# Designing a minibinder against an ABM domain-containing protein

The target is an ABM domain-containing protein from unclassified Alphaproteobacteria.

Target sequence: MAVTVIAKVKAEQGMATIWVSAFKEILPDTRVYEANISIELIQNQDDLSVLLPIEQWETRAQYENYLTWRTEIGTLPKIVEQIHGPPNIRYFNPTDS

Starting binder sequence: DKDREEFMLVARAMGKILQEATGKDPDEVTEKDPSEVFKALGGEEGVLNYLRSVLKEEGVDVDIDDLSPSNLELLKIIIKGFAKANQ

Predicted structure:
């Protein structure tokens, strides 16, 4: 059973498009990473500073391997330093509803 | 922190470039506008050169050639993302 991962990112005011551009550069590598099923970046209509990568992975452990890789190559720490507070990562069971 | 502050100044200048070119709020995400700006300015080097001129014109005391390696790498990720607006 796949896992859905939602990784809430809050941009500083005026920065949302800048971060969307950054994600456009890095997400192709995510989509070809082992066990990634899909990833889509969406924006909250009521708070444009809130960006959500909505992700499907084969297992949670494989997603956590991906996070380790992003940390080791430096991509994730660089982004985390510049956004408004730490990202909020939540894990969900697909319910096929 | 000085590195975070310098990056934020540069990133805000980039947002202003997009806003001036498109007339849109820099928090309003569009699929085409960054790609059109990227092409119009002549690619990554063109964007960097224009950003240098905007920072100077705005009186922002940041030289992008002296950014930390981390900040420069993140800036280049953002600029390369401009080219991919129609992914």
């Amino acid at each position: 059973m796949a896992v859905t991962v939602i990784a809430k990112v809050k941009a500083e005011q005026g920065m949302a498009t800048i971060w969307v551009s950054a994600f456009k550069e890095i997400l192709p590598d995510t989509r070809v990473y082992e066990a990634n099923i899909s990833i889509e970046l969406i924006q909250n209509q009521d708070d444009l500073s809130v960006l959500l990568p909505i992700e499907q992975w084969e297992t949670r452990a494989q997603y956590e391997n991906y996070l380790t890789w992003r940390t080791e190559i430096g991509t994730l720490p660089k982004i985390v330093e510049q956004i408004h507070g730490p990202p909020n990562i939540r894990y969900f069971n697909p319910t096929d509803s | 922190d000085k590195d975070r502050e310098e990056f934020m100044l540069v990133a805000r200048a980039m947002g202003k470039i997009l806003q001036e070119a498109t007339g849109k709020d820099p928090d309003e995400v569009t699929e085409k506008d960054p790609s059109e700006v990227f092409k119009a300015l002549g690619g990554e080097e063109g964007v960097l050169n224009y950003l240098r001129s905007v920072l100077k014109e705005e009186g922002v005391d940041v030289d992008i050639d002296d950014l930390s390696p981390s900040n420069l790498e993140l800036l280049k990720i953002i600029i390369k993302g401009f080219a991919k607006a129609n992914q």

All structures and binding effects described here are computed, and none has been measured.

## P26A and E31Q

The mutant carrying P26A and E31Q outperforms the starting design in silico and becomes the parent sequence, the baseline for further mutations. In a binder loop, Pro26 rests against target Gly14 and hydrogen-bonds to Thr17, whereas Ala26 only grazes Gly14. In binder helix 2, Glu31 has no lasting target contact, but neutral Gln31 lies against target Val20 and hydrogen-bonds to Gln43. Binder Asp3 also gains a salt bridge to target Lys78, while binder Arg4 loses one to target Glu12. Neither mutation can take the credit alone.

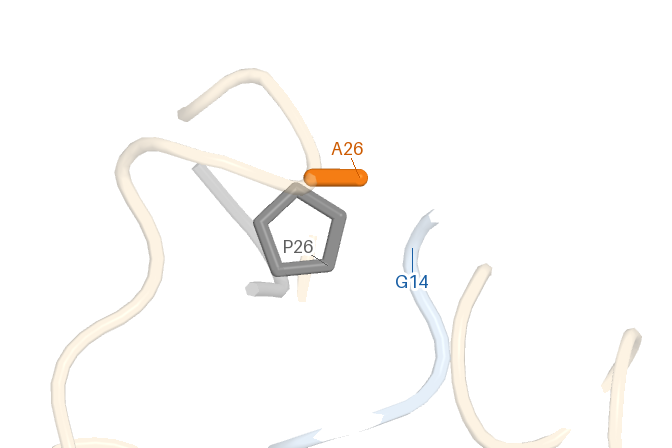
P26A near target Gly14, with the old side chain in gray, the new one in orange and target residues in blue. The close-ups each come from a single predicted structure, whose polar contacts are dashed; the text counts only contacts that most of the models share.

## G81I and Q87R

Together, G81I and Q87R are predicted to destabilize the complex severely. Gly81, in binder helix 4, skims target Ser21, Lys24 and Glu25, and terminal Gln87 makes a backbone hydrogen bond with target Lys24. The mutant has no reliable modelled placement. Isoleucine may be too bulky here, or arginine may be repelled by the lysine.

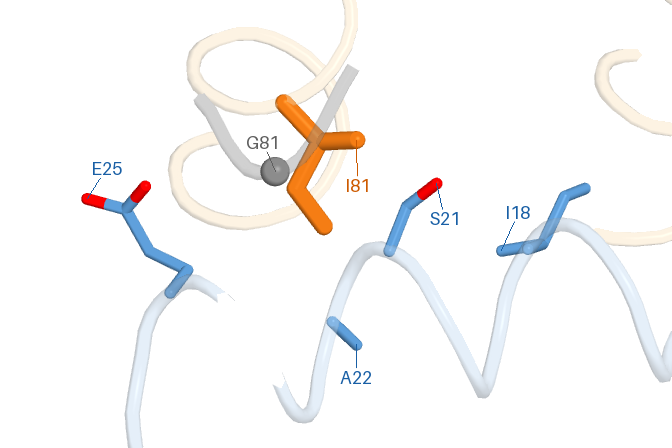
G81I with target Ile18, Ser21, Ala22 and Glu25.

## S70G

S70G underperforms the parent sequence in silico. Binder Ser70, in helix 4, leans on target Lys78, which glycine scarcely reaches. The lost contact and glycine's tendency to loosen helices are both plausible causes.

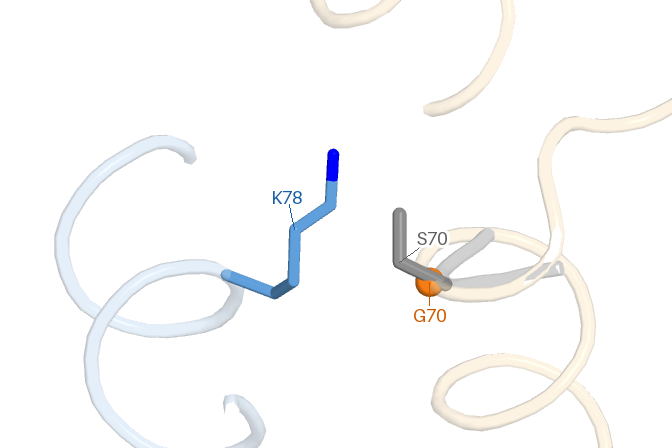
S70G beside target Lys78.

## F82L

With F82L, the binder is predicted to bind much more weakly. Phe82, in binder helix 4, covers target Ile18 and Ser21, while leucine retains only Ser21. The salt bridge from binder Asp3 to target Lys78 also disappears as helix 1 contacts rearrange. The short, branched side chain may fit this spot poorly and disturb the wider interface.

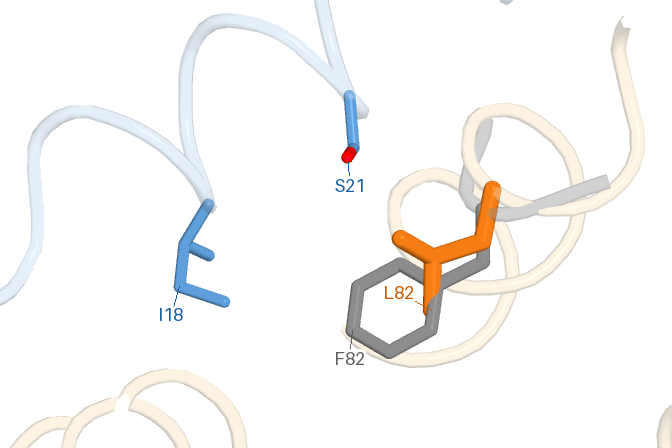
F82L with target Ile18 and Ser21.

## F7M

F7M is predicted to stabilize the complex, and this mutant becomes the parent sequence. Both side chains, in binder helix 1, lie against target Gln82. The differences are nearby: binder Ala11 and Ile78 now reach target Trp19, although binder Asn71 loses its packing with target Lys78. Flexible methionine may let the helices settle closer around the tryptophan while keeping a nonpolar contact of its own.

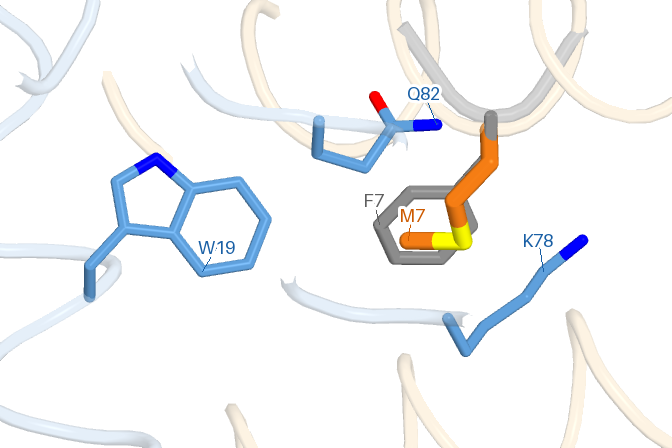
F7M among target Trp19, Lys78 and Gln82.

## M8N

M8N leaves predicted binding essentially unchanged, so the parent sequence stays. Either residue at this helix 1 position makes a backbone hydrogen bond with target Gln82, which suggests that the side chain contributes little.

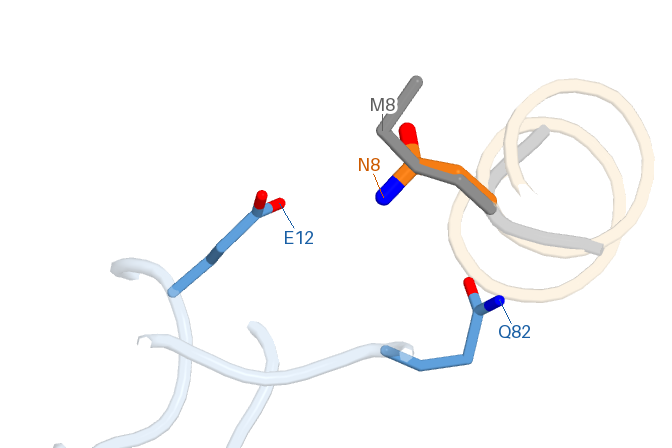
M8N with target Glu12 and Gln82.

## M14L and F82M

The combination of M14L and F82M is predicted to bind more weakly. Binder position 14, in helix 1, only brushes target Ile18 with either side chain. Binder Met82 gives up phenylalanine's packing on target Ile18 and Ser21, keeping a faint touch on the serine. Thinner coverage of Ile18 could matter, but this mutant cannot separate the two mutations.

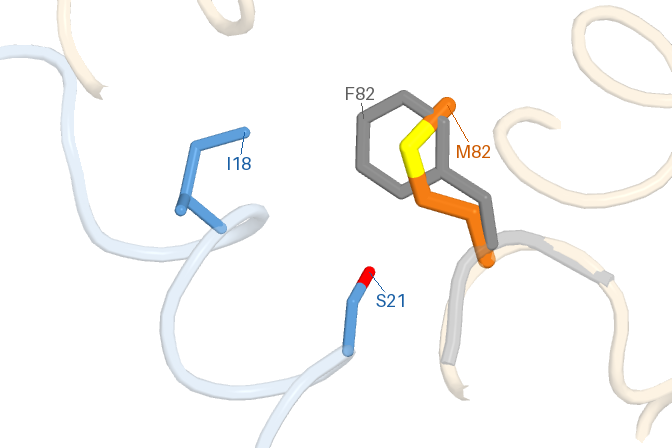
F82M with target Ile18 and Ser21.

## L18R and I77T

L18R with I77T underperforms badly in silico. In the parent sequence, Leu18 of helix 1 rests on target Thr17, and Ile77 of helix 4 fits against target Ala22, Glu25 and Ile26. No dependable binding pose emerges for the mutant. Both mutations make a hydrophobic contact residue more polar, so either could be responsible.

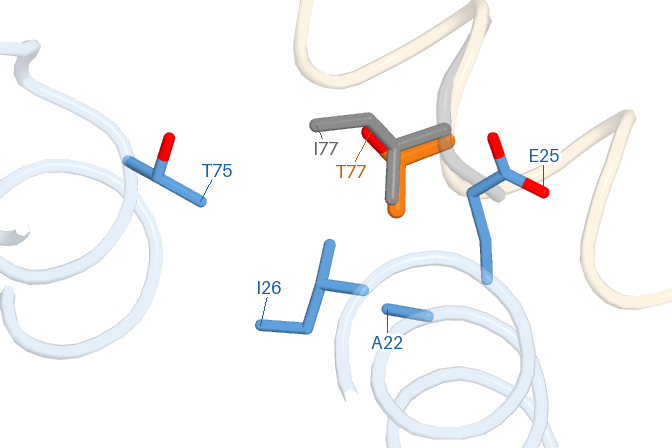
I77T laid onto the earlier pose, with target Ala22, Glu25, Ile26 and Thr75.

## D27W

A large predicted destabilization follows from D27W. Binder loop residue Asp27 sits against target Leu48. Tryptophan keeps that contact and adds target Gly14 and a backbone hydrogen bond with Thr17. However, binder Ala11, Ala26 and Pro34 lose their packing on target Trp19, Gly14 and Thr17, respectively, and binder Asp1 approaches the like-charged target Glu81. The large ring seems to gain local contacts by displacing the rest of the binder.

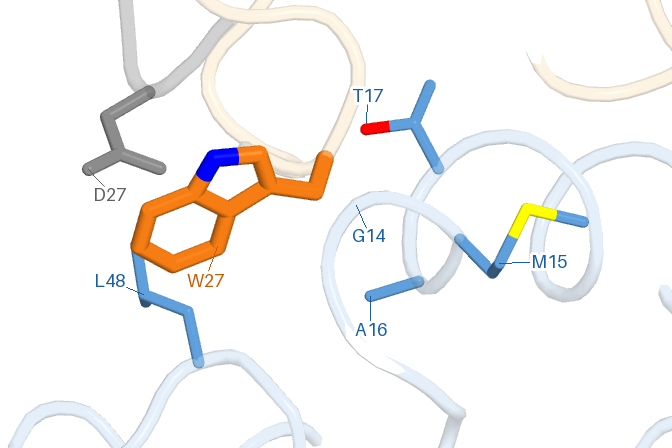
D27W, with the old binder laid onto the new pose, near target Gly14, Met15, Ala16, Thr17 and Leu48.

## L74E

The L74E mutant is predicted to bind far more weakly. Leu74, in binder helix 4, nestles against target Trp19 and Lys78, and with glutamate the binder has no convincing pose. A nearby lysine might seem to invite an acid, but the leucine probably uses its hydrocarbon stem, and burying a charge beside tryptophan would be costly.

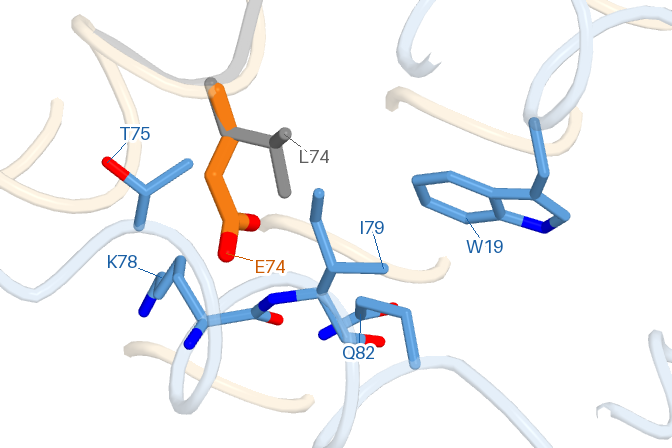
L74E laid onto the earlier pose, with target Trp19, Thr75, Lys78, Ile79 and Gln82.

## A11L, I17L, P34K and S35A

Combining A11L, I17L, P34K and S35A is predicted to stabilize the complex, giving a new parent sequence. In binder helix 1, Ala11 contacts target Trp19, and the larger Leu11 spans both Trp19 and Gln82. In helix 2, Pro34 simply rests on target Thr17. Lys34 preserves that packing and hydrogen-bonds to the backbone and side chain of Thr17 and to Ser21.

Binder positions 17 and 35 make no persistent target contact before or after. Elsewhere, binder Met14 and Ile78 gain packing on target Ile18 and Ala22, respectively, while binder Leu18 eases away from target Thr17. Extra nonpolar surface and well-matched hydrogen bonds are likely contributors, though no mutation is isolated.

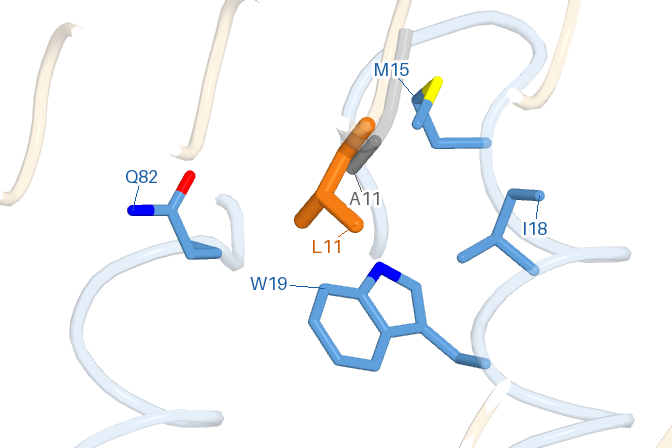
A11L with target Met15, Ile18, Trp19 and Gln82.

## M7Q

In silico, M7Q underperforms by a wide margin. Binder Met7 lies against target Gln82, but Gln7 holds no consistent contact and the binder adopts a different pose. The side chains are similar in length, so methionine's nonpolar character is probably what matters.

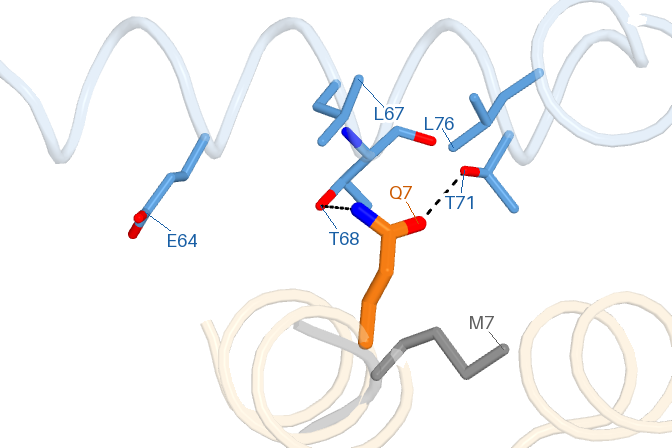
M7Q, with the old binder laid onto the new pose, near target Glu64, Leu67, Thr68, Thr71 and Leu76.

## M7F and I78W

Pairing M7F with I78W is predicted to weaken binding greatly. The pose changes, and binder position 7 trades target Gln82 for Leu76, Pro77 and Val80. In helix 4, binder Ile78 fits against target Ile18 and Ala22, whereas Trp78 packs and hydrogen-bonds with target Thr71. Since earlier designs hold the original site with Phe7, the bulky tryptophan is the likelier cause of the move.

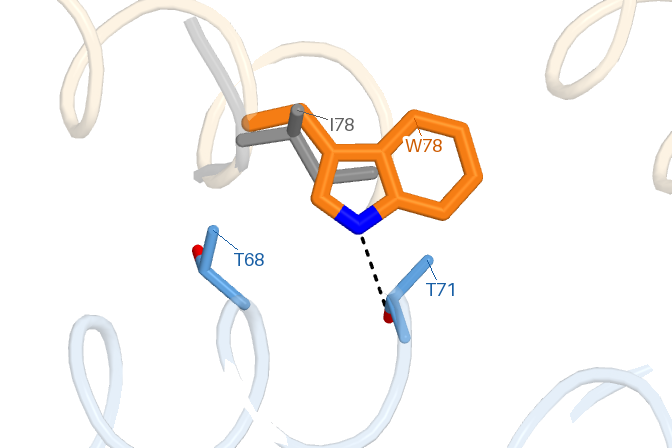
I78W, with the old binder laid onto the new pose, near target Thr68 and Thr71.

## F82M

On its own, F82M performs about as well as the parent sequence in silico and is not kept. Binder Phe82 now packs only against target Ser21, which methionine merely grazes. Binder Met14 and Lys84 also lose packing on target Ile18 and Glu25, respectively, without evident cost. An aromatic ring thus appears dispensable here, and the earlier loss with M14L may reflect that mutation or the different parent sequence.

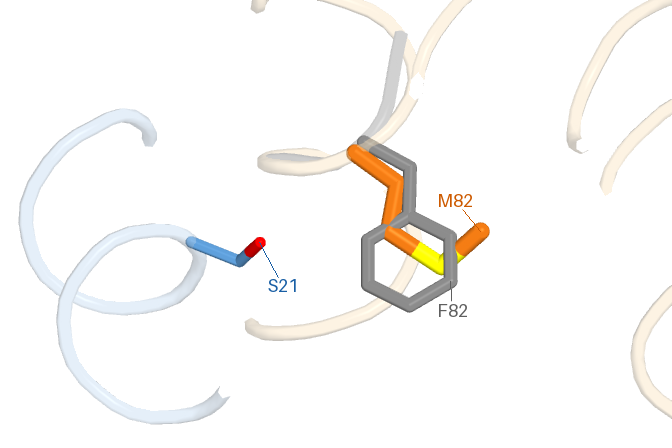
F82M beside target Ser21.

## L74R

L74R is predicted to destabilize the complex sharply. Binder Leu74 contacts target Trp19 and Lys78, while the arginine mutant cannot be placed with confidence. With both charges faring poorly, the simplest inference is that this position needs a hydrophobic side chain.

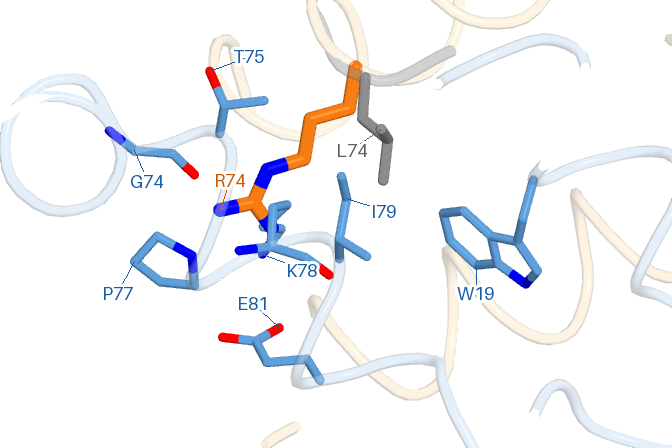
L74R laid onto the earlier pose, with target Trp19, Gly74, Thr75, Pro77, Lys78, Ile79 and Glu81.

## I77N and A85E

Much weaker binding is predicted for I77N with A85E. Binder Asn77 keeps isoleucine's contact with target Glu25 but loses Ala22 and Ile26. Binder position 85, in the terminal loop, hardly meets target Lys24 as either residue, so the glutamate gains no salt bridge. Binder Asp3 also comes close to target Glu81, a like charge. The lost hydrophobic packing is the most apparent explanation.

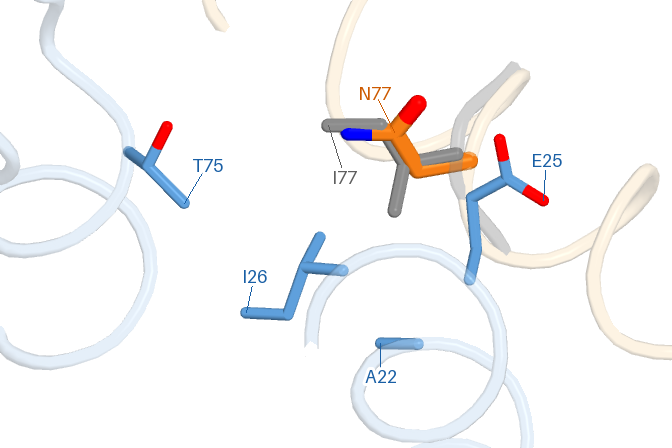
I77N with target Ala22, Glu25, Ile26 and Thr75.

## L11Q, L18D, V29I and I77A

The mutant with L11Q, L18D, V29I and I77A strongly underperforms in silico. Binder Gln11 replaces leucine's packing on target Trp19 and Gln82 with hydrogen bonds. Binder Ala77, like asparagine, retains target Glu25 but misses Ala22 and Ile26. Binder positions 18 and 29 remain in only glancing contact near target Thr17. The blame cannot be divided, but the new hydrogen bonds appear not to compensate for the nonpolar surface removed.

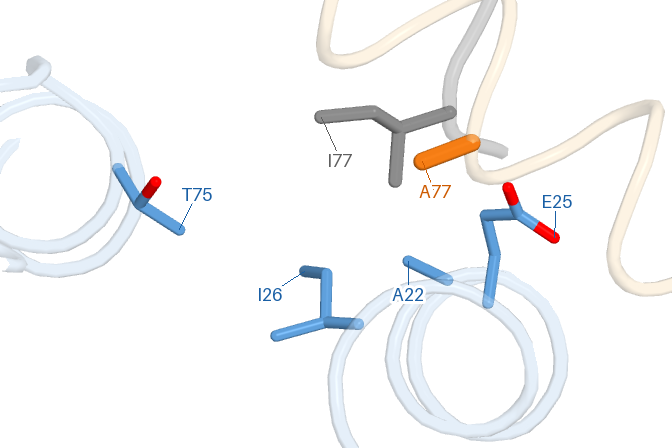
I77A with target Ala22, Glu25, Ile26 and Thr75.

## L11M and N71Q

L11M and N71Q together are predicted to destabilize the complex. Binder Met11 keeps target Trp19 and Gln82 and adds Met15. In helix 4, binder Asn71 packs and hydrogen-bonds with target Lys78, but the longer Gln71 finds no regular partner. Binder Asp3 loses its salt bridge to that lysine too. A looser hold on Lys78 may outweigh the added contact, although Met11 could also contribute.

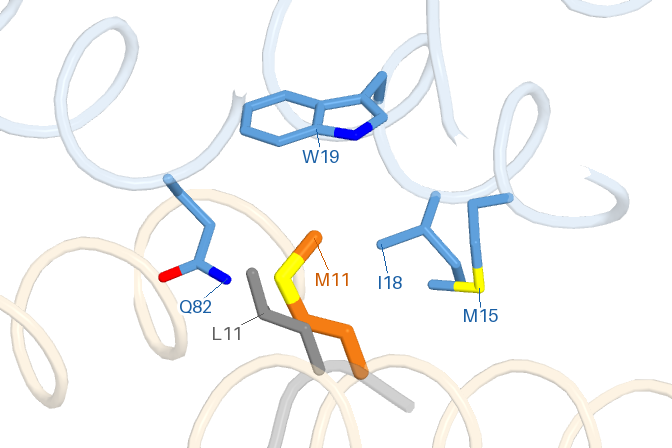
L11M with target Met15, Ile18, Trp19 and Gln82.

## M7L, K34T, N71W and L74Q

With M7L, K34T, N71W and L74Q, the binder is predicted to bind far more weakly. Binder Leu7 shifts from target Gln82 to Ile79, and the short Thr34 loses lysine's hydrogen bonds to target Thr17 and Ser21. Binder Trp71 leaves target Lys78 for Ile79 and Gln82. Binder Gln74 abandons target Trp19 and Lys78 for Thr75, Leu76 and Ile79. So many anchors change at once that no single cause stands out.

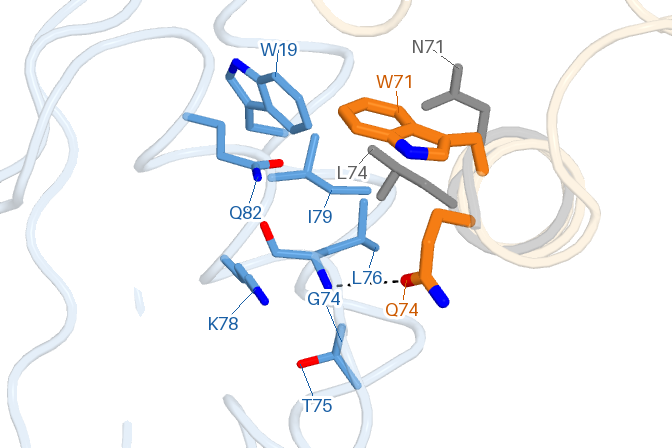
L74Q and N71W with target Trp19, Gly74, Thr75, Leu76, Lys78, Ile79 and Gln82.

## The final design

The best design carries P26A, E31Q, F7M, A11L, I17L, P34K and S35A. It far outperforms the starting design in silico, and its interface is modelled with confidence.

Final binder sequence: DKDREEMMLVLRAMGKLLQEATGKDADEVTQKDKAEVFKALGGEEGVLNYLRSVLKEEGVDVDIDDLSPSNLELLKIIIKGFAKANQ

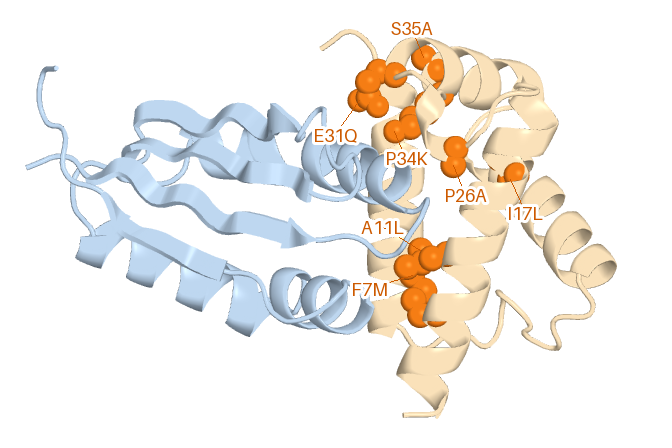
The final complex, with the target in pale blue, the binder in pale orange and side chains that differ from the start as orange spheres.

## What the target wants from a binder

The predictions favor a hydrophobic core supplied by binder helices 1 and 4. Leu74 against target Trp19 and Lys78, and Met7 against target Gln82, have the most direct support. Evidence from combined mutations also favors binder Leu11 over target Trp19 and Gln82, Ile77 against target Ala22 and Ile26, and Ile78 against target Ile18 and Ala22. Binder position 82 accepts phenylalanine or, in the final background, methionine, while position 8 tolerates asparagine.

Around this core, the favored design holds target Lys78 with binder Asp3, Ser70 and Asn71. Binder Lys34 donates hydrogen bonds to target Thr17 and Ser21, and binder Lys84 pairs with target Glu25.

The predictions disfavor charge at binder position 74, glutamine at 7, glycine at 70, leucine at 82 and tryptophan at 27. Less directly, they argue against small or polar residues at 77 and extra bulk at 78 or 81. A larger side chain appears useful only when it adds contact without pushing the existing anchors out of place.